# Fitting an antibody to a MoaF-like domain

How can a binder cover greasy side chains while satisfying the charges beside them? This site on a MoaF-like domain-containing protein poses that problem: its strands and loops mix leucine, valine and tryptophan with arginine and glutamate.

Target: MTAPLPGFAGHTYLFQVDNGAAFRNAYSADGTRLRWEGLGESAGQWDDVALHVAEVGPQLYFVSWTESSGLTVSHVMDLAKLTVRAFWTYEGEGGRVGELHTGTLEQVV

Starting antibody Fv: VH: QVELVQSGAEVKKPGESLKISCKGSGYTLTFFLDGWVRQAPGKGLEWMGEILIEKSIIEYSPSFQGQVTISADKSISTAYLQWSSLKASDTAMYYCARSSLASYDELYWGQGTLVTVSS VL: DIALTQPASVSGSPGQSITISCTGTSSDDKDFDYVSWYQQHPGKAPKLMIYEVSKRPSGVSNRFSGSKSGNTASLTISGLQAEDEADYYCSSGPFFRTLGVFGGGTKLTVL

A model of the two together, with the target as the first chain:
């Protein structure tokens, strides 16, 4: 048997972020990939990314990825409290920008 | 069986308001997207926008942004399409179509609502 | 916005195969990776025939198949039957969803 799967493996979540953005996040069965899509005003945005995952406590995960656009995202996902803290970094007009966001998640399936 | 039932046909005059509905039943899944599709007489299908019913998260087609209002009442699994001031060019068949965020391989359709706008 | 171009009409005889094309105008192939096909008989709501380019929903005949090459998706109907006479629409949504921007439609006549 391999190491235990992360608690989010094989599940799909609705993420709602403090800036009003919403996403459908679908995690692969082995927990190594994420397919995400924007909803509402974020519709039309999506990616399929490889994840870097560390369990940092019971039901608490540090999850990071990079996108071809240059966006880098790190999540602290708390599956016990159904919360996320997300750090986004991207190239802005004045150089690299970092943004900290909070949000919630609800399991869809 | 999942079933979508739309409100009945409407005959209206230009400048009048209208709100049509699409009520769903028979689900075992949650978190539904309800999309609205227009078809003018003898013409093709046009996607107007959609709403995640449980959260009222809405996307409009650019062609319809500001032209209609999409809304929902999750307590009765009902989505709405609304005009504040109808035009003759709004004469069309309006379909609702619905799928769950849990499954994209199933799409359910309402029977359509015919809206006729004439002087 | 992506625009989808379909031929206005196609025709075939019973038992033949036909192909309906759907060409996207976007330069980003990623935007055209998730195409759906719908069949609509007169006076009826559309029916989903193909999603995610080539997948068939349960209950759709294997006579219907889909493919993509570059910015052109294709619906192929083999063993044409009279009931296949209908309008066919392609659609490209914001990736994994089946519903989105529609092509102009193709009228299939079975001679």
């Amino acid at each position: 048997m391999t190491a235990p799967l992360p608690g989010f493996a094989g599940h799909t979540y609705l993420f709602q972020v403090d800036n009003g953005a919403a996403f459908r996040n679908a995690y692969s069965a082995d927990g190594t990939r994420l397919r995400w899509e924007g909803l509402g005003e974020s519709a039309g945005q999506w990616d399929d990314v490889a994840l870097h995952v560390a369990e940092v406590g019971p039901q608490l995960y540090f999850v990071s990825w990079t996108e071809s656009s240059g966006l880098t995202v790190s999540h602290v996902m708390d599956l016990a409290k159904l919360t996320v803290r997300a750090f986004w970094t991207y190239e802005g007009e004045g150089g690299r920008v970092g943004e900290l966001h909070t949000g919630t998640l609800e399991q869809v399936v | 069986q999942v079933e979508l039932v739309q409100s009945g046909a409407e005959v209206k005059k230009p400048g009048e308001s209208l709100k049509i509905s699409c009520k769903g039943s028979g689900y075992t899944l949650t978190f539904f997207l309800d999309g609205w599709v227009r078809q003018a007489p003898g013409k093709g299908l046009e996607w107007m926008g959609e709403i995640l019913i449980e959260k009222s998260i809405i996307e409009y087609s650019p062609s319809f942004q500001g032209q209609v209002t999409i809304s929902a009442d999750k307590s009765i699994s009902t989505a709405y399409l609304q005009w504040s001031s109808l035009k003759a060019s709004d004469t069309a068949m309006y379909y609702c179509a619905r799928s769950s965020l849990a499954s994209y391989d199933e799409l359910y359709w309402g029977q359509g609502t015919l809206v006729t706008v004439s002087s | 916005d992506i625009a989808l171009t379909q031929p206005a009409s196609v025709s075939g005889s019973p038992g033949q195969s036909i192909t309906i094309s759907c060409t996207g105008t976007s330069s980003d192939d990623k935007d055209f990776d998730y195409v759906s096909w719908y069949q609509q008989h007169p006076g009826k709501a559309p029916k989903l025939m193909i999603y995610e380019v080539s997948k068939r929903p349960s209950g759709v005949s294997n006579r219907f198949s889909g493919s993509k090459s570059g910015n052109t998706a294709s619906l192929t109907i083999s063993g044409l039957q009279a009931e296949d006479e209908a309008d066919y629409y392609c659609s490209s949504g914001p990736f994994f969803r089946t519903l989105g921007v529609f092509g102009g439609g193709t009228k299939l006549t079975v001679l």

Every structure here, and every verdict on whether binding rises, falls or holds, comes from computation rather than measurement. H: and L: mark the antibody's heavy and light chains, each numbered sequentially, and unprefixed residues belong to the target. Each round modifies the incumbent, the best design so far.

## The heavy chain at L14

Q: What does L to W at position H:52, in CDR-H2, do?

A: It ranks far worse than the start. H:L52 rests against L14, whereas the variant cannot be placed confidently on the target. Tryptophan may be too bulky for this spot.

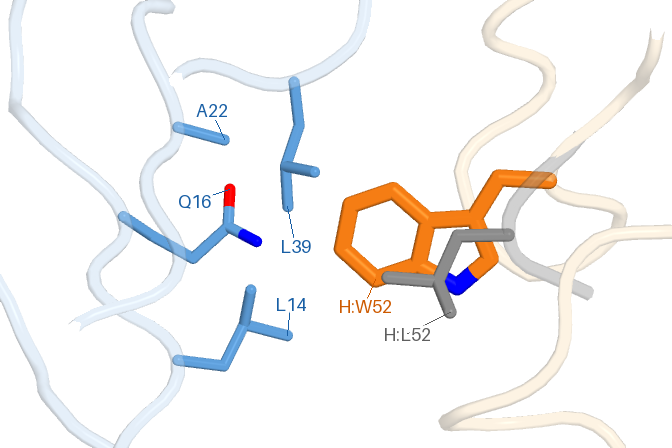
L to W at position H:52 near L14, Q16 and L39, with the old side chain gray, the new orange and target residues blue. Each close-up shows one of several predicted models, with close polar atoms joined by dashes; the text follows the consensus of the predictions, so the two can differ.

Q: And L to N at position H:52?

A: This also scores far below the start, with no reliable pose. Asparagine is near leucine's size but polar, so the two rounds suggest that L14 needs a partner both greasy and moderate in size.

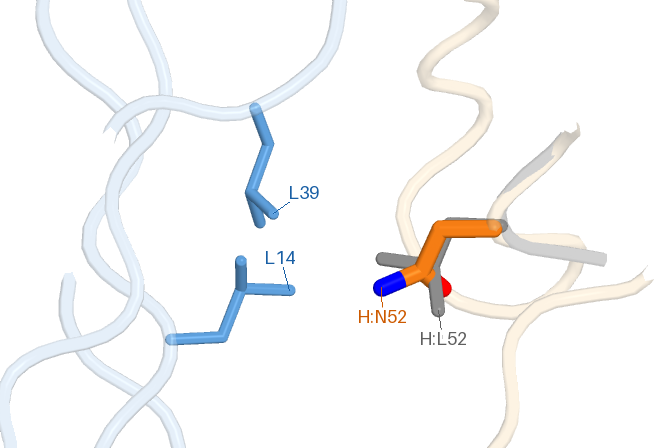
L to N at position H:52, overlaid on the earlier pose, with L14 and L39.

## Around R24, E37 and W46

Q: What comes of I to F at position H:57, L to I at H:101 and R to Q at L:97?

A: The trio ranks far lower. In the incumbent, H:I57 meets L39, H:L101 touches V108 and makes a backbone hydrogen bond to R24, and L:R97 forms a salt bridge with E37. Glutamine lacks the charge for that bridge, but with the new pose uncertain, no single replacement can be blamed.

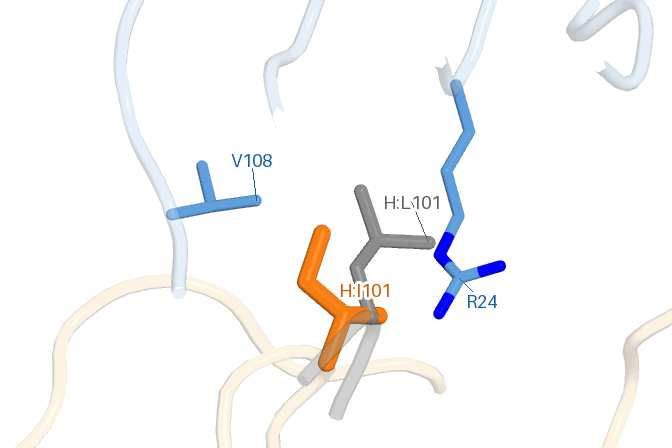
L to I at position H:101, with R24 and V108.

Q: How do the two CDR3 loops take L to Q at position H:101, F to W at L:96 and R to W at L:97?

A: Binding is predicted to weaken greatly. L:F96 lies against R35 and E37 beforehand, and no dependable arrangement emerges afterward. Two large rings may crowd this area, and the charge paired with E37 again disappears.

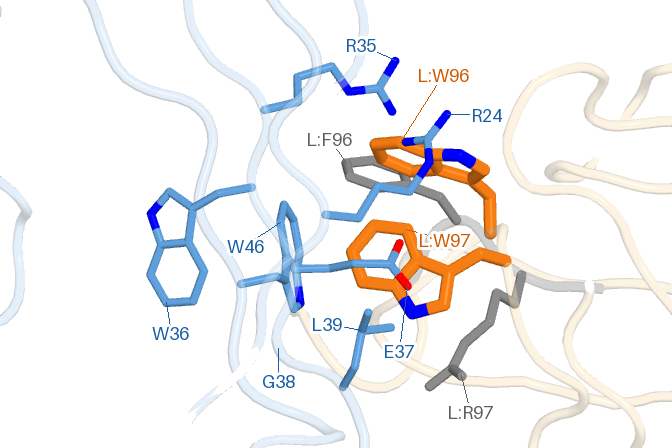
F to W at position L:96 and R to W at L:97, overlaid on the earlier pose, with R24, R35 and E37.

Q: What about F to E at position L:95, in CDR-L3?

A: It scores far below the start, which remains the incumbent. L:F95 leans on W46, and a carboxylate is probably a poor substitute against that ring, though the variant's placement is unresolved.

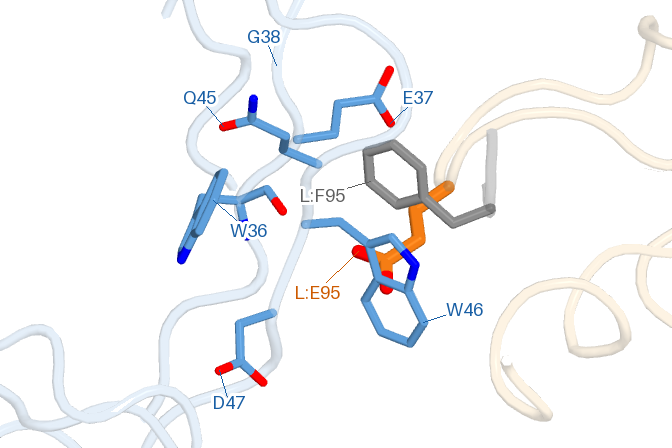
F to E at position L:95, overlaid on the earlier pose, with E37, W46 and D47.

## CDR-H1 beside E106

Q: How does F to H at position H:31 fare?

A: It ranks higher and becomes the incumbent. Phenylalanine lies against L14, E106 and V108; histidine keeps the V108 contact and hydrogen-bonds to E106. A polar ring plausibly suits the carboxylate better. The gain comes even though H:L101 loses touch with V108, and L:F95 with W46.

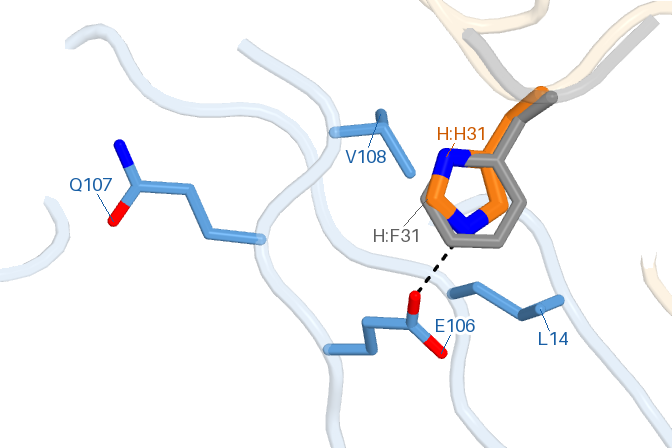
F to H at position H:31, with L14, E106 and V108.

## The CDR3 loops and their neighbours

Q: What follows from P to T at position L:94, in CDR-L3?

A: The variant ranks far worse. Proline only grazes E37 and G44, and threonine yields no trustworthy pose, so contacts do not explain the drop.

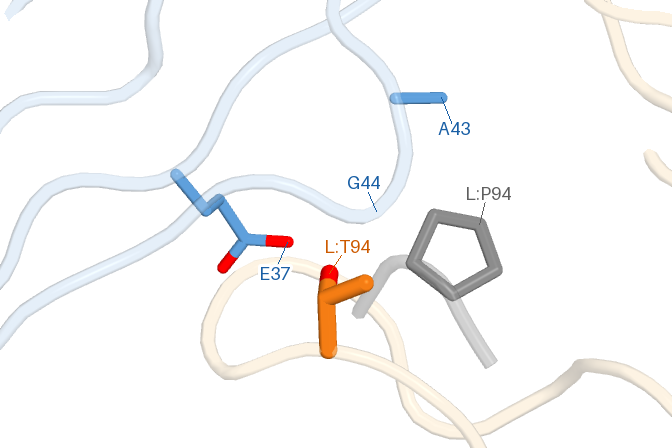
P to T at position L:94, overlaid on the earlier pose, with E37, A43 and G44.

Q: What of A to V at position H:102, Y to T at H:104 and K to F at L:30?

A: Together they are predicted to weaken binding sharply. H:A102 sits against V109, H:Y104 spans R24, A26 and R35, and L:K30 in CDR-L1 hydrogen-bonds to the backbone of W46. The new geometry is uncertain, but threonine lacks tyrosine's reach, and phenylalanine's side chain cannot donate that bond.

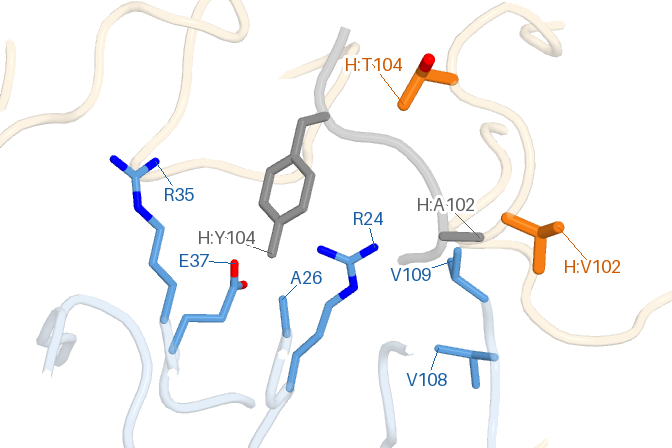
A to V at position H:102 and Y to T at H:104, with R24, R35 and V109.

Q: Suppose the round brings Y to P at position H:104, K to R at L:30 and F to P at L:96?

A: It scores far below the incumbent, without a convincing pose. The tyrosine ring covering R24 is gone, while arginine keeps the charge beside W46. L:F96 has no stable contact in this incumbent, but two new prolines could distort the loops.

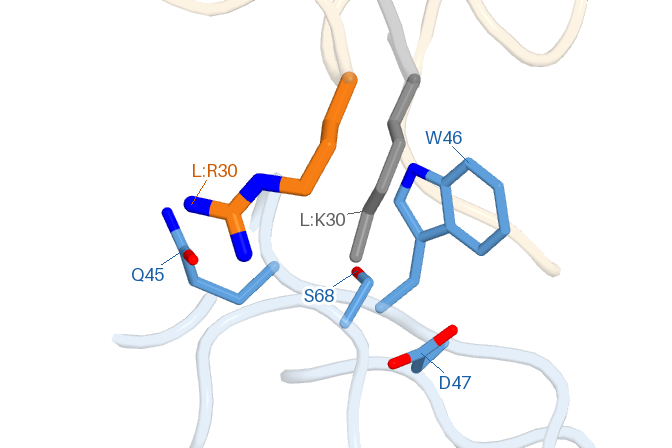
K to R at position L:30, overlaid on the earlier pose, with W46, D47 and S68.

Q: Where do T to L at position H:30, A to Y at H:102 and F to D at L:96 lead?

A: To a far lower rank. Of the three original residues, only H:A102 steadily touches the target, at V109. Tyrosine may not fit there, although the variant cannot be positioned well enough to tell.

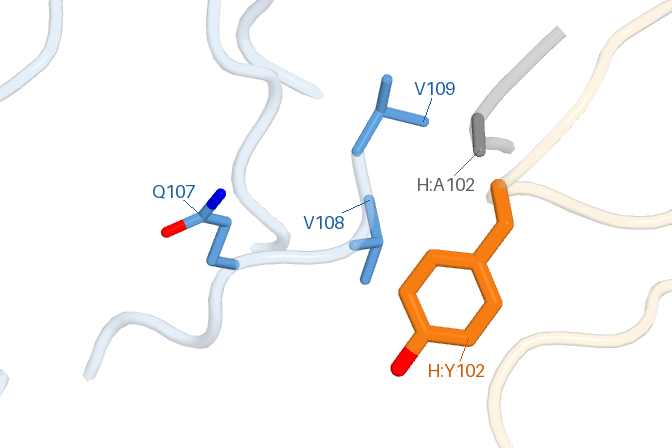
A to Y at position H:102, with Q107, V108 and V109.

Q: How about L to Y at position H:101, Y to F at L:34 and R to S at L:97?

A: This combination ranks far worse. In the incumbent, H:L101 contacts R24 and L39, L:Y34 contacts R35 and W46, and L:R97 sits near the like-charged R24. Serine might ease that repulsion while tyrosine crowds the leucine's place, but no firm pose supports either idea.

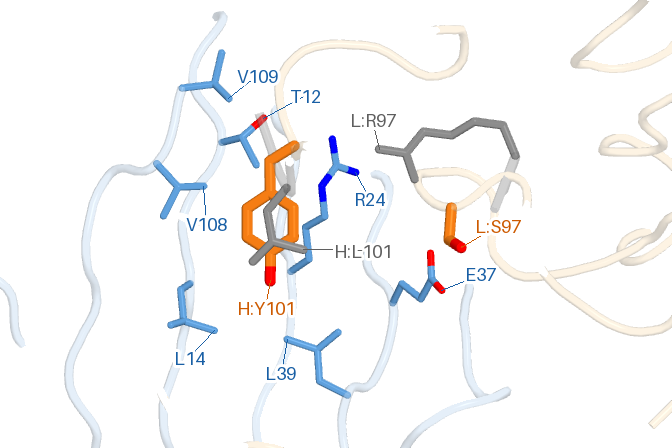
L to Y at position H:101 and R to S at L:97, with R24, E37 and L39.

Q: What does L to N at position H:101 do alone?

A: It is predicted to weaken binding greatly, leaving the complex ill-defined. A backbone hydrogen bond to R24 does not in itself require leucine, so the likelier loss is nonpolar contact with L39 and the stalk of R24.

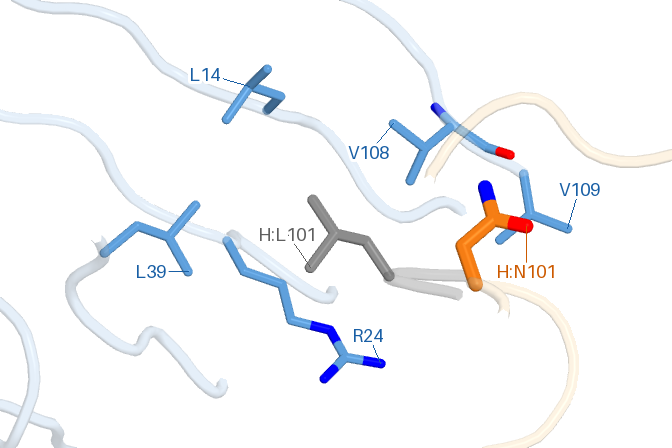
L to N at position H:101, overlaid on the earlier pose, with R24, L39 and V108.

## CDR-H2 and CDR-H1 around E106

Q: What happens with K to E at position H:55, D to E at L:31 and P to A at L:94?

A: The design scores far below the incumbent. H:K55 forms a salt bridge with E106; glutamate still touches L14 but sets two negative charges together, the probable cause. The light-chain replacements give up only glancing contacts, and new packing by L:F95 and L:F96 does not compensate.

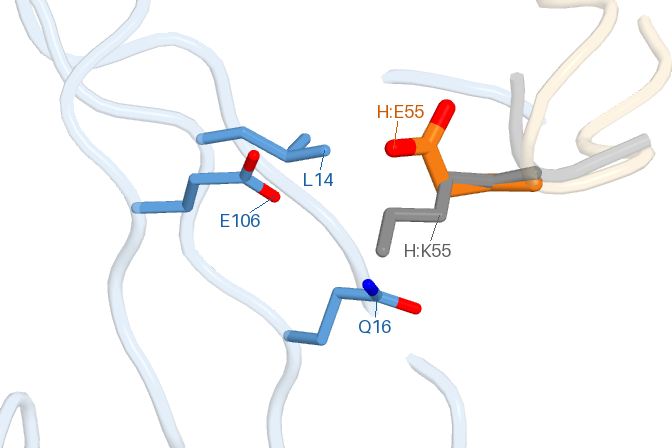
K to E at position H:55, with L14, Q16 and E106.

Q: What happens with K to H at position H:55, Y to F at L:34 and P to A at L:94?

A: The design scores above the incumbent, and all three replacements carry forward. H:H55 rests on L14 and E106, exchanging the salt bridge for hydrogen bonds to Q16 and E106. L:F34 keeps W46 but releases R35, L:A94 brushes E37, and H:L101 regains V108. The hydrogen bonds are a plausible source of the gain, though no variant isolates them.

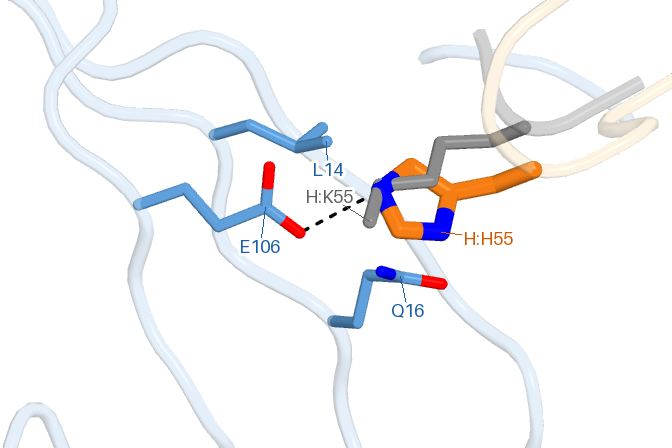
K to H at position H:55, with L14, Q16 and E106.

Q: What results from H to F at position H:31, E to D at H:54 and L to I at L:99?

A: The variant ranks about level, so the incumbent stays. Phenylalanine trades the hydrogen bond to E106 for packing against L14 and E106. The other two positions make no lasting target contact before or after.

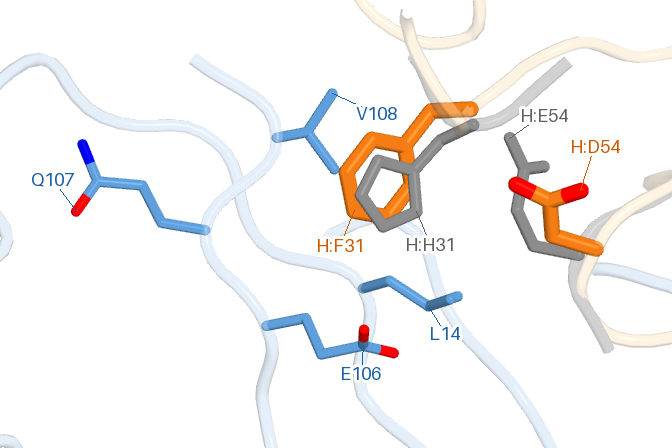
H to F at position H:31 and E to D at H:54, with L14, E106 and V108.

Q: And H to F at position H:31 by itself?

A: It ranks lower, and histidine stays. The same hydrogen bond is lost, supporting the inference that E106 prefers a polar partner. The previous round's companion replacements apparently offset this loss, though their contacts do not show how.

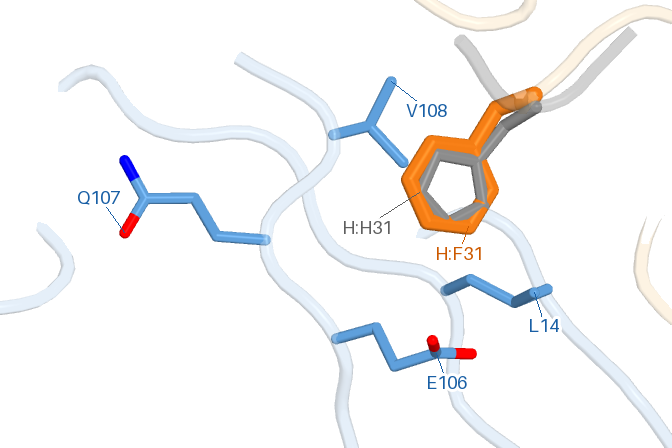
H to F at position H:31, with L14, E106 and V108.

## The whole interface

The best design combines F to H at position H:31, K to H at H:55, Y to F at L:34 and P to A at L:94. It ranks far better than the start, and its interface is predicted with moderate confidence.

Final sequence: VH: QVELVQSGAEVKKPGESLKISCKGSGYTLTHFLDGWVRQAPGKGLEWMGEILIEHSIIEYSPSFQGQVTISADKSISTAYLQWSSLKASDTAMYYCARSSLASYDELYWGQGTLVTVSS VL: DIALTQPASVSGSPGQSITISCTGTSSDDKDFDFVSWYQQHPGKAPKLMIYEVSKRPSGVSNRFSGSKSGNTASLTISGLQAEDEADYYCSSGAFFRTLGVFGGGTKLTVL

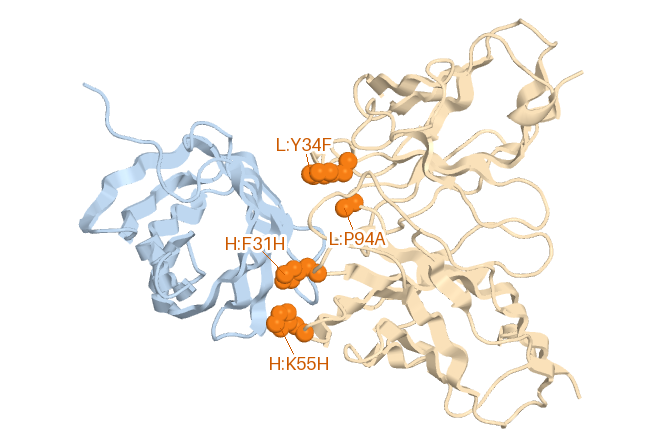
The final complex, with the target pale blue, the binder pale orange and side chains that differ from the start as orange spheres.

The predictions favor hydrogen-bonding rings around E106, supplied by histidines at H:31 and H:55, with the latter also reaching Q16. Beside them, they favor medium-sized nonpolar side chains: H:L52 on L14, and H:L101 among R24, L39 and V108.

Other preferences are less certain because they rest on combined replacements. These are isoleucine at H:57 against A22 and L39, a small H:A102 at V109, H:Y104 and the positive L:R97 as partners for E37, and L:K30 and an aromatic L:34 at W46.

The predictions argue against a bulky or polar residue at H:52, asparagine at H:101, threonine at L:94, glutamate at L:95 and, probably, a negative charge facing E106.